# Antibody Fv on a MerR-type HTH domain: the VH/VL interface

## The covered surface

The antibody covers a mostly helical face near the C-terminal end of the target, where arginines and aspartates alternate with a few apolar side chains, and it also reaches part of the flexible N-terminal segment. The target is a HTH merR-type domain-containing protein from Gordoniaceae; MerR-type domains are best known from bacterial transcription regulators that bind DNA. Every structure here was modelled, and every effect on binding was read from how a structure prediction model scored the interface, so nothing was measured.

Target sequence: MTITNEPSTITAANASQFNLKPADVAAMFSVNPKTVARWSSAGLLQSIRTPGGHRRYRETDVVRLLNNRDDLPE

Starting VH and VL: VH: DVQLKQSGSSLVQPSQSLSVTCTVSGFSLTKYSVHWVRQSPGKGLEWLGVIFKDGVTQYNAAFISRLSITKDNSKSQVFFKMNSLQARDTAIYYCARLYISITGTSAKTYWGQGTSVTVSS VL: DIQVTQTPSSLSASLGGKVTITCKTSQDIDKWLAWYQHKPGKGPRLLIHYASRLQPGIPSRFSGSGSGRDYSFSISNLEPEDIATYYCLQYLYGNTFGGGTKLEIK

Co-folded model of the target and the binder:
Amino acid sequence: MTITNEPSTITAANASQFNLKPADVAAMFSVNPKTVARWSSAGLLQSIRTPGGHRRYRETDVVRLLNNRDDLPE
Amino acid sequence: DVQLKQSGSSLVQPSQSLSVTCTVSGFSLTKYSVHWVRQSPGKGLEWLGVIFKDGVTQYNAAFISRLSITKDNSKSQVFFKMNSLQARDTAIYYCARLYISITGTSAKTYWGQGTSVTVSS
Amino acid sequence: DIQVTQTPSSLSASLGGKVTITCKTSQDIDKWLAWYQHKPGKGPRLLIHYASRLQPGIPSRFSGSGSGRDYSFSISNLEPEDIATYYCLQYLYGNTFGGGTKLEIK
Repeated sequence: MTITNEPSTITAANASQFNLKPADVAAMFSVNPKTVARWSSAGLLQSIRTPGGHRRYRETDVVRLLNNRDDLPE
Repeated sequence: DVQLKQSGSSLVQPSQSLSVTCTVSGFSLTKYSVHWVRQSPGKGLEWLGVIFKDGVTQYNAAFISRLSITKDNSKSQVFFKMNSLQARDTAIYYCARLYISITGTSAKTYWGQGTSVTVSS
Repeated sequence: DIQVTQTPSSLSASLGGKVTITCKTSQDIDKWLAWYQHKPGKGPRLLIHYASRLQPGIPSRFSGSGSGRDYSFSISNLEPEDIATYYCLQYLYGNTFGGGTKLEIK
């Protein structure tokens, strides 16, 4: 069996955990929200979209990135 | 080759400060974080803090009131300072590059040679 | 800060045998746990990261498992070179080492 270190699969059970707005994440890293969007597009953070198209992030994924900042692009 | 070289061993009087300089080569401090860890007879390995590539620091709550980690990227140096040392702070102090990728698919670690610190009581 | 409880604090085992070390955390750390080997006079050596991922060059007789708050590390077919102190490290909420397990081979 091949096991990759994949992010947690998004399910109905864990979708409610995606409650951080881009601005919330940006504040945690002292960057602008466009930078957070680039990280999400690069696969560094999982996100879901609201019906209005806005991204939401999960706190534990953000904390993981905060504590492993070497992978963050400039 | 990745190397972390630390300043030498110290004998410190109680209530004095410890300063250790970690000079790195083979990588840039603008690309990788540097951690500080100590090994003591009573508690084994203890994580003390980190300075991230962007200059943000994070400290173990037990040490935050007396610990300061700074760096000079152009000199490839990380500076560790701990105040108010007591006998319980006798330990070997390490700087280290402790990289684990965000996906958890790869990891590389490199340790300095250690700085032996004895606090006389 | 998160608490990490590592058990046992010491072990004695026979060559060729198997040992298991446990780490329990005060919060769910989602497998962000590593295992280190530490021998006198050397820097710590990373064996396993993300609970179960073996570093390149580490023998397959070392293994890790667990999730949530409960993690295990095992060494099978013990060899004399395995005499060391072993530590877990949680690295989701800051960084916290377990108290360590000193392994002796009788």

Numbering runs sequentially along each chain. In the starting model, VH sat over target Asn67 to Leu72, with Asp54 in a salt bridge to Arg69 and several residues gathered around Asp70 and Asp71. VL covered Val63 and Arg64 with Trp32, Leu92 and Tyr93, while its Tyr50 rested on Asn5. This was the first parent sequence.

## CDR-H1, CDR-H2 and the light-chain aromatics

The first mutant carried VH T30V/VL Y50L, and it scored below the parent sequence. In the parent, VH Thr30 made only slight contact with target Glu74, while VL Tyr50 lay against Asn5. The model did not place the mutant confidently, so its new contacts cannot be read. Leucine lacks tyrosine's ring and hydroxyl, which may have weakened the hold on polar Asn5, but the two changes were not separated.

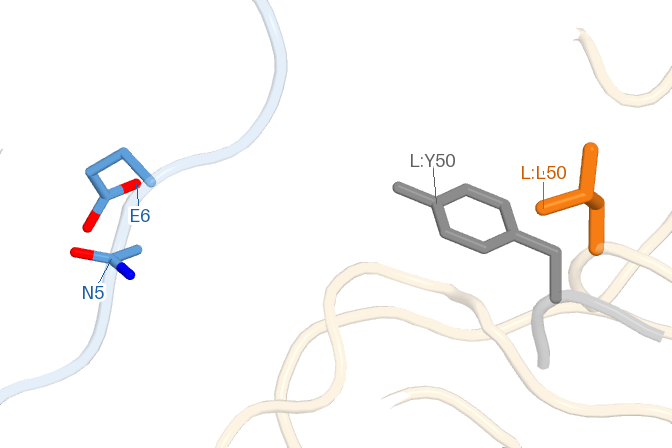
VL Y50L near target Asn5 and Glu6, with the old side chain in gray, the new one in orange and the target's residues in blue. Each close-up shows one of several predicted models, with close polar atoms joined by dashes; the discussion ignores those that don't recur across predictions.

The next mutant, VH D54W/VL W32D, also scored below the parent sequence. VH Asp54 had formed a salt bridge with target Arg69, and VL Trp32 had packed against Arg64. Tryptophan cannot replace the lost negative charge. Aspartate does bring a charge opposite to Arg64's, but it gives up the broad ring, so either change could have contributed. No reliable pose came back to decide between them.

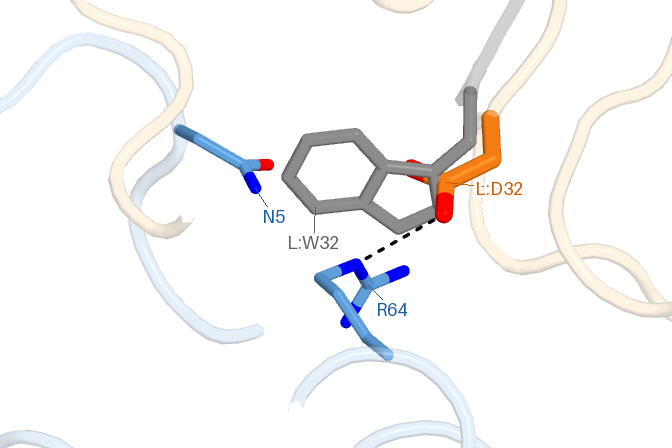
VL W32D near target Asn5 and Arg64.

VH S33R was tested alone and scored below the parent sequence. Ser33 had hydrogen-bonded to target Asp70 through both its backbone and its side chain. Arginine's positive charge should suit an aspartate, so charge alone does not account for the drop. Its much greater bulk in place of a small residue is the likelier problem, though the mutant's pose was too uncertain to show it.

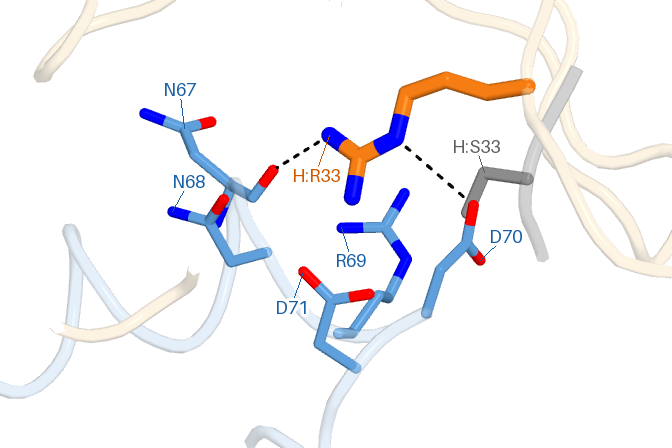
VH S33R near target Asn67, Asn68, Arg69, Asp70 and Asp71.

## CDR-H3, CDR-H2 and CDR-L3

VH S101L, another single change, scored far below the parent sequence. Ser101 had only grazed target Asn68 and Asp71. Leucine is larger and has no polar group to offer these residues, which may have counted against it. Even so, such slight contacts do not explain so large a fall, and the model gave no dependable placement for leucine.

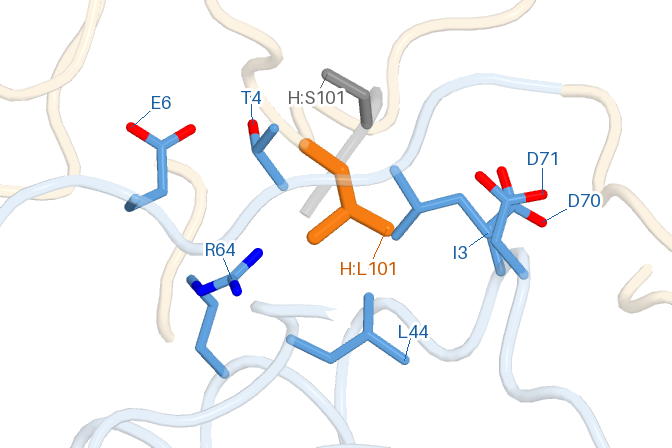
VH S101L near target residues including Leu44, Arg64, Asp70 and Asp71.

The mutant with VH F52I/G104S scored far below the parent sequence. Phe52 had packed over target Asn67 and Arg69, whereas Gly104 had no steady contact with the target. Isoleucine is apolar too but has no aromatic ring, so a poorer cover over Arg69 is a reasonable inference. The serine may also have mattered, and without a trustworthy pose the two shares stay unknown.

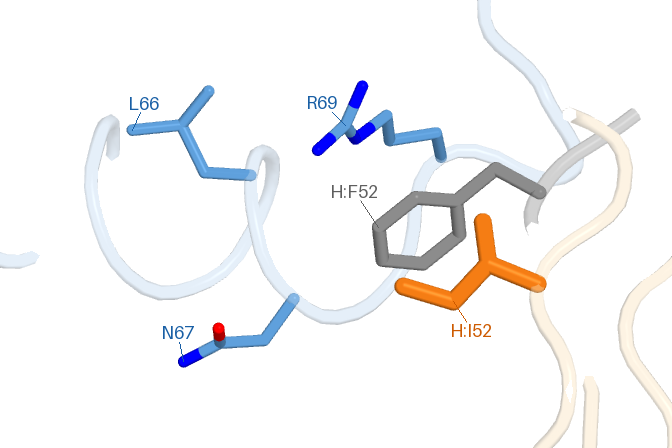
VH F52I near target Leu66, Asn67 and Arg69.

VH D54L/VL L92A scored far below the parent sequence as well. The first change again removed the negative charge that paired with target Arg69. The second shortened a side chain that had packed on Val63 and Arg64, at a position whose backbone also hydrogen-bonded to Asn67. Lost charge and lost apolar surface are both plausible causes, and the pair cannot be divided.

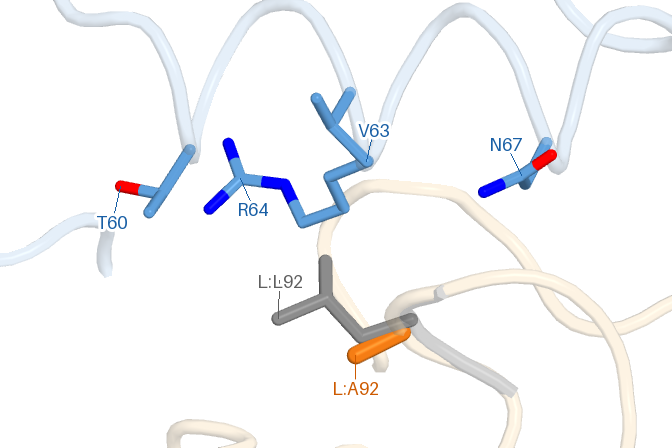
VL L92A near target Thr60, Val63, Arg64 and Asn67, with the variant laid onto the earlier design's pose.

With VH T103N/VL Y93G, the mutant scored far below the parent sequence. Thr103 had made only slight contact with target Asn5, while Tyr93 had packed on Val63. Glycine has no side chain to cover that valine, which makes the VL change a natural suspect. It was not tested by itself, however, and the complex was not modelled with confidence.

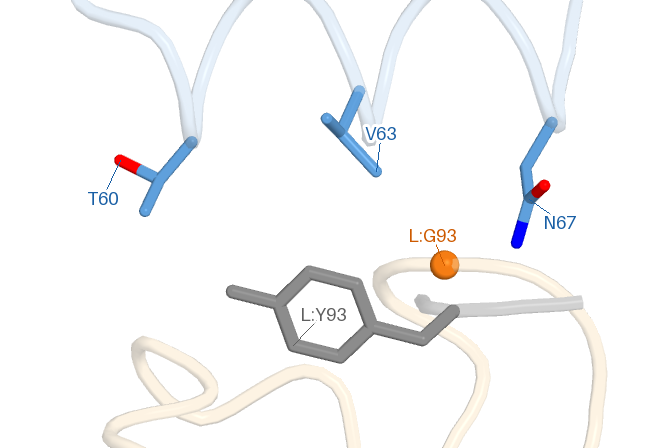
VL Y93G near target Thr60, Val63 and Asn67.

## CDR-L1, CDR-L3 and the first two heavy-chain loops

VL D30N scored far below the parent sequence, and here there was no second change to share the blame. Asp30 had done little more than brush target Ser8. Asparagine is close in size but neutral, so the missing negative charge is the plainest difference. The parent's contacts show no partner for that charge, and they leave the size of the effect unexplained.

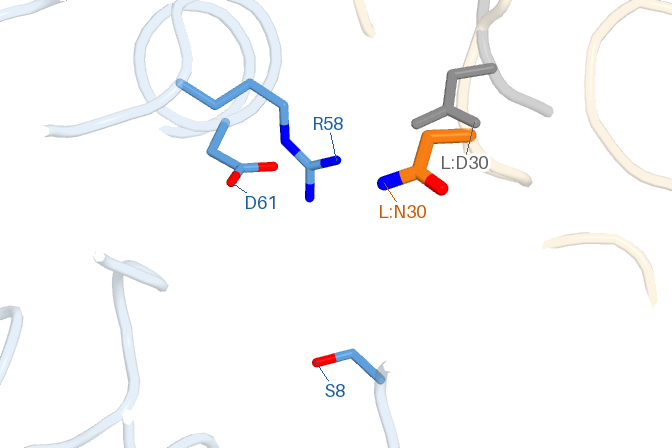
VL D30N near target Ser8, Arg58 and Asp61.

The mutant VH Y32W/VL Y93P scored far below the parent sequence. Tyr32 had packed on target Asp70, and Tyr93 on Val63. Tryptophan is bulkier than tyrosine and lacks its hydroxyl, while proline loses the ring and stiffens the chain. Any of these could have disturbed the fit, but with no reliable pose the cause stays open.

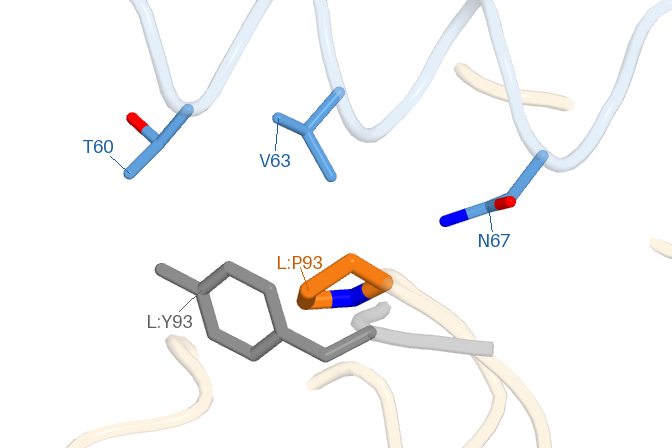
VL Y93P near target Thr60, Val63 and Asn67, with the variant laid onto the earlier design's pose.

VH F52Y, a single change, scored below the parent sequence. The phenylalanine had lain over target Asn67 and Arg69, and tyrosine keeps the ring while adding a hydroxyl. An aromatic ring at this position was therefore not enough by itself. The added polar group may have fitted badly, but the contacts do not show why.

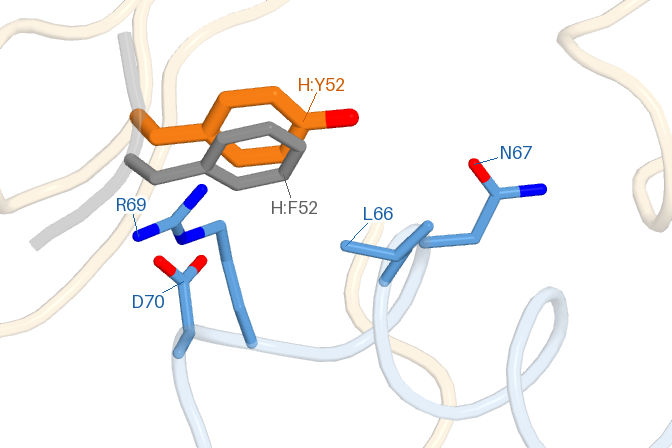
VH F52Y near target Leu66, Asn67, Arg69 and Asp70.

The mutant with VH T30S/D54N scored far below the parent sequence. Serine resembles threonine, and Thr30 had touched target Glu74 only lightly. Asparagine is about the size of aspartate but uncharged, so it could not keep the salt bridge to Arg69. That loss is the likelier reason, though the changes came together and the pose was again uncertain.

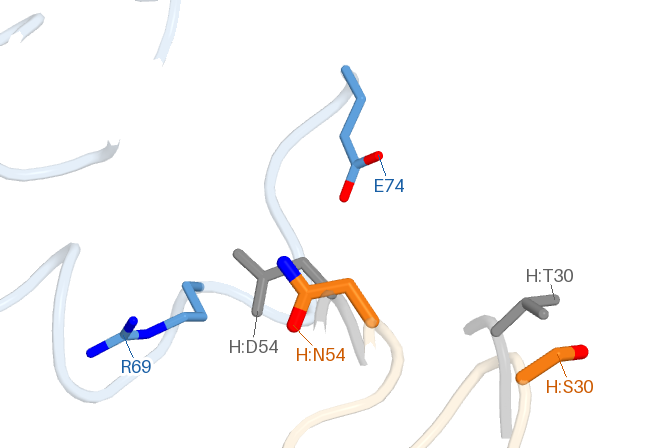
VH D54N and T30S near target Arg69 and Glu74.

## CDR-H1, CDR-L1 and their neighbors

VH Y32H/VL D30E scored above the parent sequence, and both changes were carried forward into a new parent. Glu30 formed a salt bridge with target Arg58, although it also lay close to the like-charged Asp61. Its longer acidic side chain probably made that reach possible. His32 now only skimmed Asp70, where Tyr32 had packed.

Other contacts moved too. VH Lys53 gained a backbone hydrogen bond to Asp70 and VH Ile102 packed on Asn68, while VH Tyr99 lost its packing on Asp70, Ile102 on Arg64 and VL Leu92 on Val63. The new salt bridge is the clearest gain, but what histidine contributed is unresolved.

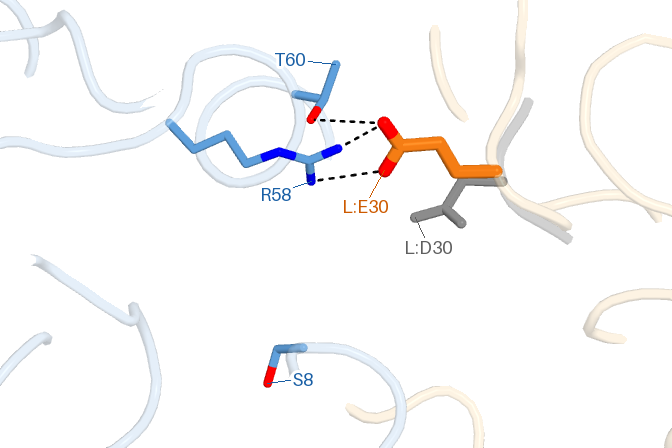
VL D30E near target Ser8, Arg58 and Thr60.

VH T103L scored level with the new parent sequence and was not kept. Thr103 had no steady contact in this parent, and Leu103 made only light ones with target Asn5, Pro7, Gly43 and Arg64. Elsewhere, VH Tyr99 regained its packing on Asp70, and Lys53 exchanged its backbone hydrogen bond to Asp70 for a side-chain one to the backbone of Arg69. Loose apolar contact with a largely polar patch probably added little.

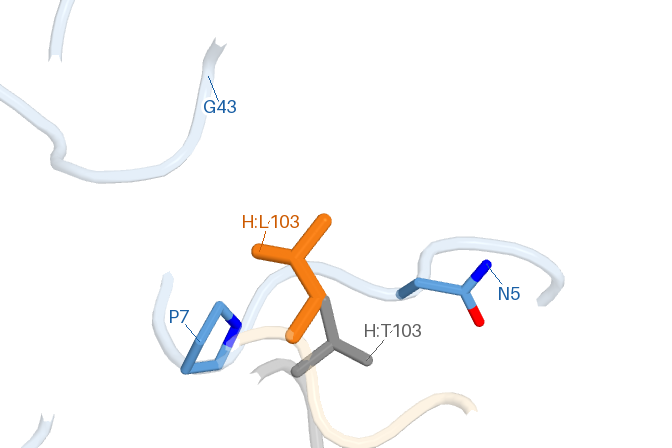
VH T103L near target Asn5, Pro7 and Gly43.

VL L92R/Y93Q scored below the parent sequence, despite some new contacts. Arg92 formed a salt bridge with target Asp61, hydrogen-bonded to the backbone of Thr60, and packed on Thr60 and Arg64. It also lay near Arg58 and Arg64, and that repulsion may have offset the gains. Gln93 still packed on Val63.

The backbone hydrogen bond from position 92 to Asn67 disappeared, as did the one from the Lys53 side chain to the backbone of Leu72. VH Ile102 moved its backbone hydrogen bond from Arg64 to Asn5, where VL Trp32 now packed as well. The separate effects of the two changes are unknown.

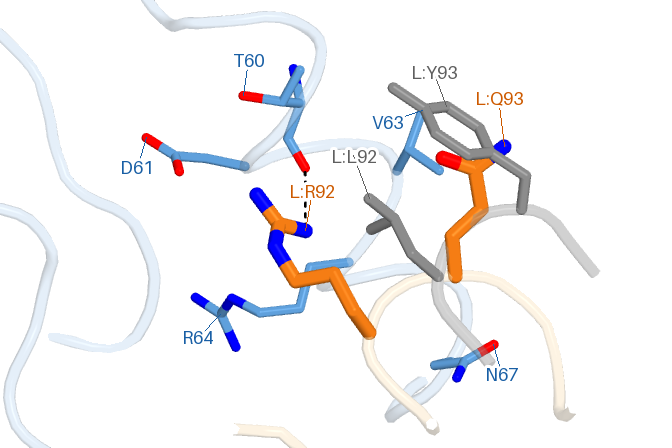
VL L92R and Y93Q near target Thr60, Asp61, Val63, Arg64 and Asn67.

## CDR-H3 and CDR-H2 over the aspartates

VH Y99K was a single change, and it scored below the parent sequence. Tyr99 had both packed on target Asp71 and hydrogen-bonded to it. Lysine replaced this with a salt bridge, while the backbone hydrogen bond from neighboring VH Ile100 to Asn68 was lost. Opposite charge alone apparently did not make up for the missing aromatic surface and the lost neighboring bond.

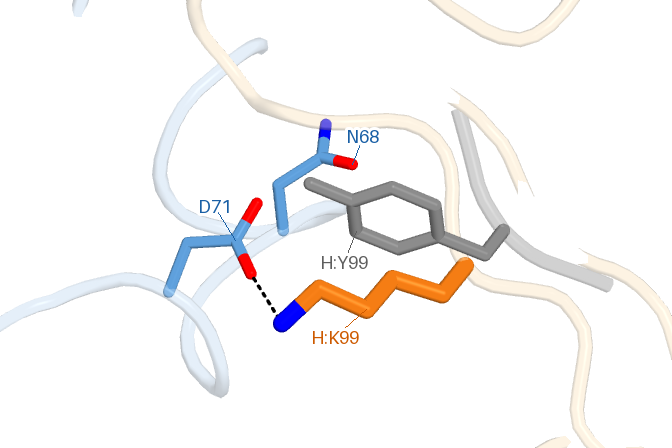
VH Y99K near target Asn68 and Asp71.

VH F52W scored above the parent sequence and was carried forward. Phe52 had packed only on target Arg69 in this parent; Trp52 spread across Asn67, Asn68, Arg69 and Asp70. The larger aromatic surface probably explains much of the gain.

VH Tyr99 also packed on Asp70, Ile102 on Arg64 and Thr103 on Asn5. In exchange, Lys53 lost its backbone hydrogen bond to Asp70 and Ile102 its packing on Asn68.

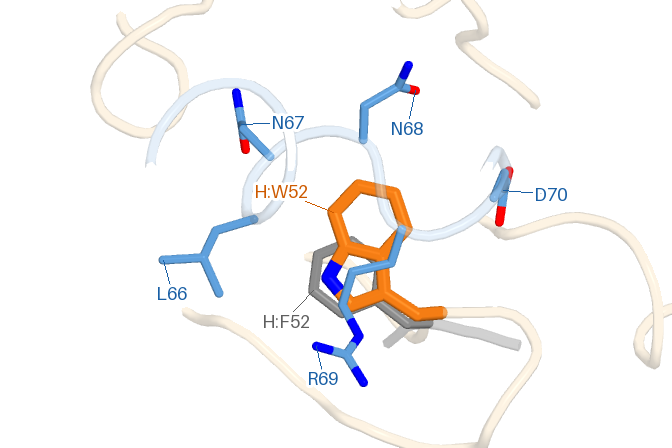
VH F52W near target Leu66, Asn67, Asn68, Arg69 and Asp70.

This last mutant was the best overall. It combined VH Y32H/F52W with VL D30E and scored far above the starting design, with moderate confidence in its modelled interface.

Final VH and VL: VH: DVQLKQSGSSLVQPSQSLSVTCTVSGFSLTKHSVHWVRQSPGKGLEWLGVIWKDGVTQYNAAFISRLSITKDNSKSQVFFKMNSLQARDTAIYYCARLYISITGTSAKTYWGQGTSVTVSS VL: DIQVTQTPSSLSASLGGKVTITCKTSQDIEKWLAWYQHKPGKGPRLLIHYASRLQPGIPSRFSGSGSGRDYSFSISNLEPEDIATYYCLQYLYGNTFGGGTKLEIK

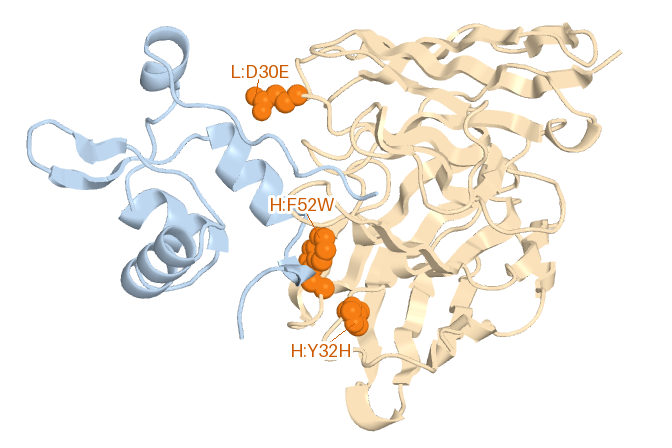
The whole final complex, with the target in pale blue, the binder in pale orange and the side chains that differ from the start as orange spheres.

## What this target wants from a binder

The predictions favor a broad aromatic side chain at VH 52, lying over target Arg69 and its neighbors. Tryptophan scored above phenylalanine and tyrosine below it, so the ring's size and character both seem to matter. Isoleucine also did poorly, though in a paired mutant.

Acidic residues suit the target's arginines. At VH 54, aspartate pairs with Arg69, and every uncharged replacement scored lower, always alongside another change. At VL 30, glutamate reaches Arg58 in the favored design, while neutral asparagine did badly by itself.

Near Asp70 and Asp71, the predictions favor keeping VH Ser33 small and polar and VH Tyr99 aromatic with a hydroxyl. Putting a positive charge at either position scored lower, even with aspartates close by. VH Ser101 is also best left small and polar, although its contacts only partly suggest why.

On the light chain, Trp32, Leu92 and Tyr93 cover Val63 and Arg64. Replacements that shrank, removed or charged these side chains accompanied lower scores, but only in paired mutants, so the advice to keep them is tentative. An arginine at VL 92 carries a particular risk, because it sits near Arg58 and Arg64.

VH 103 tolerated leucine without benefit, and the value of histidine at VH 32 remains unproven, since it was tested only together with VL D30E.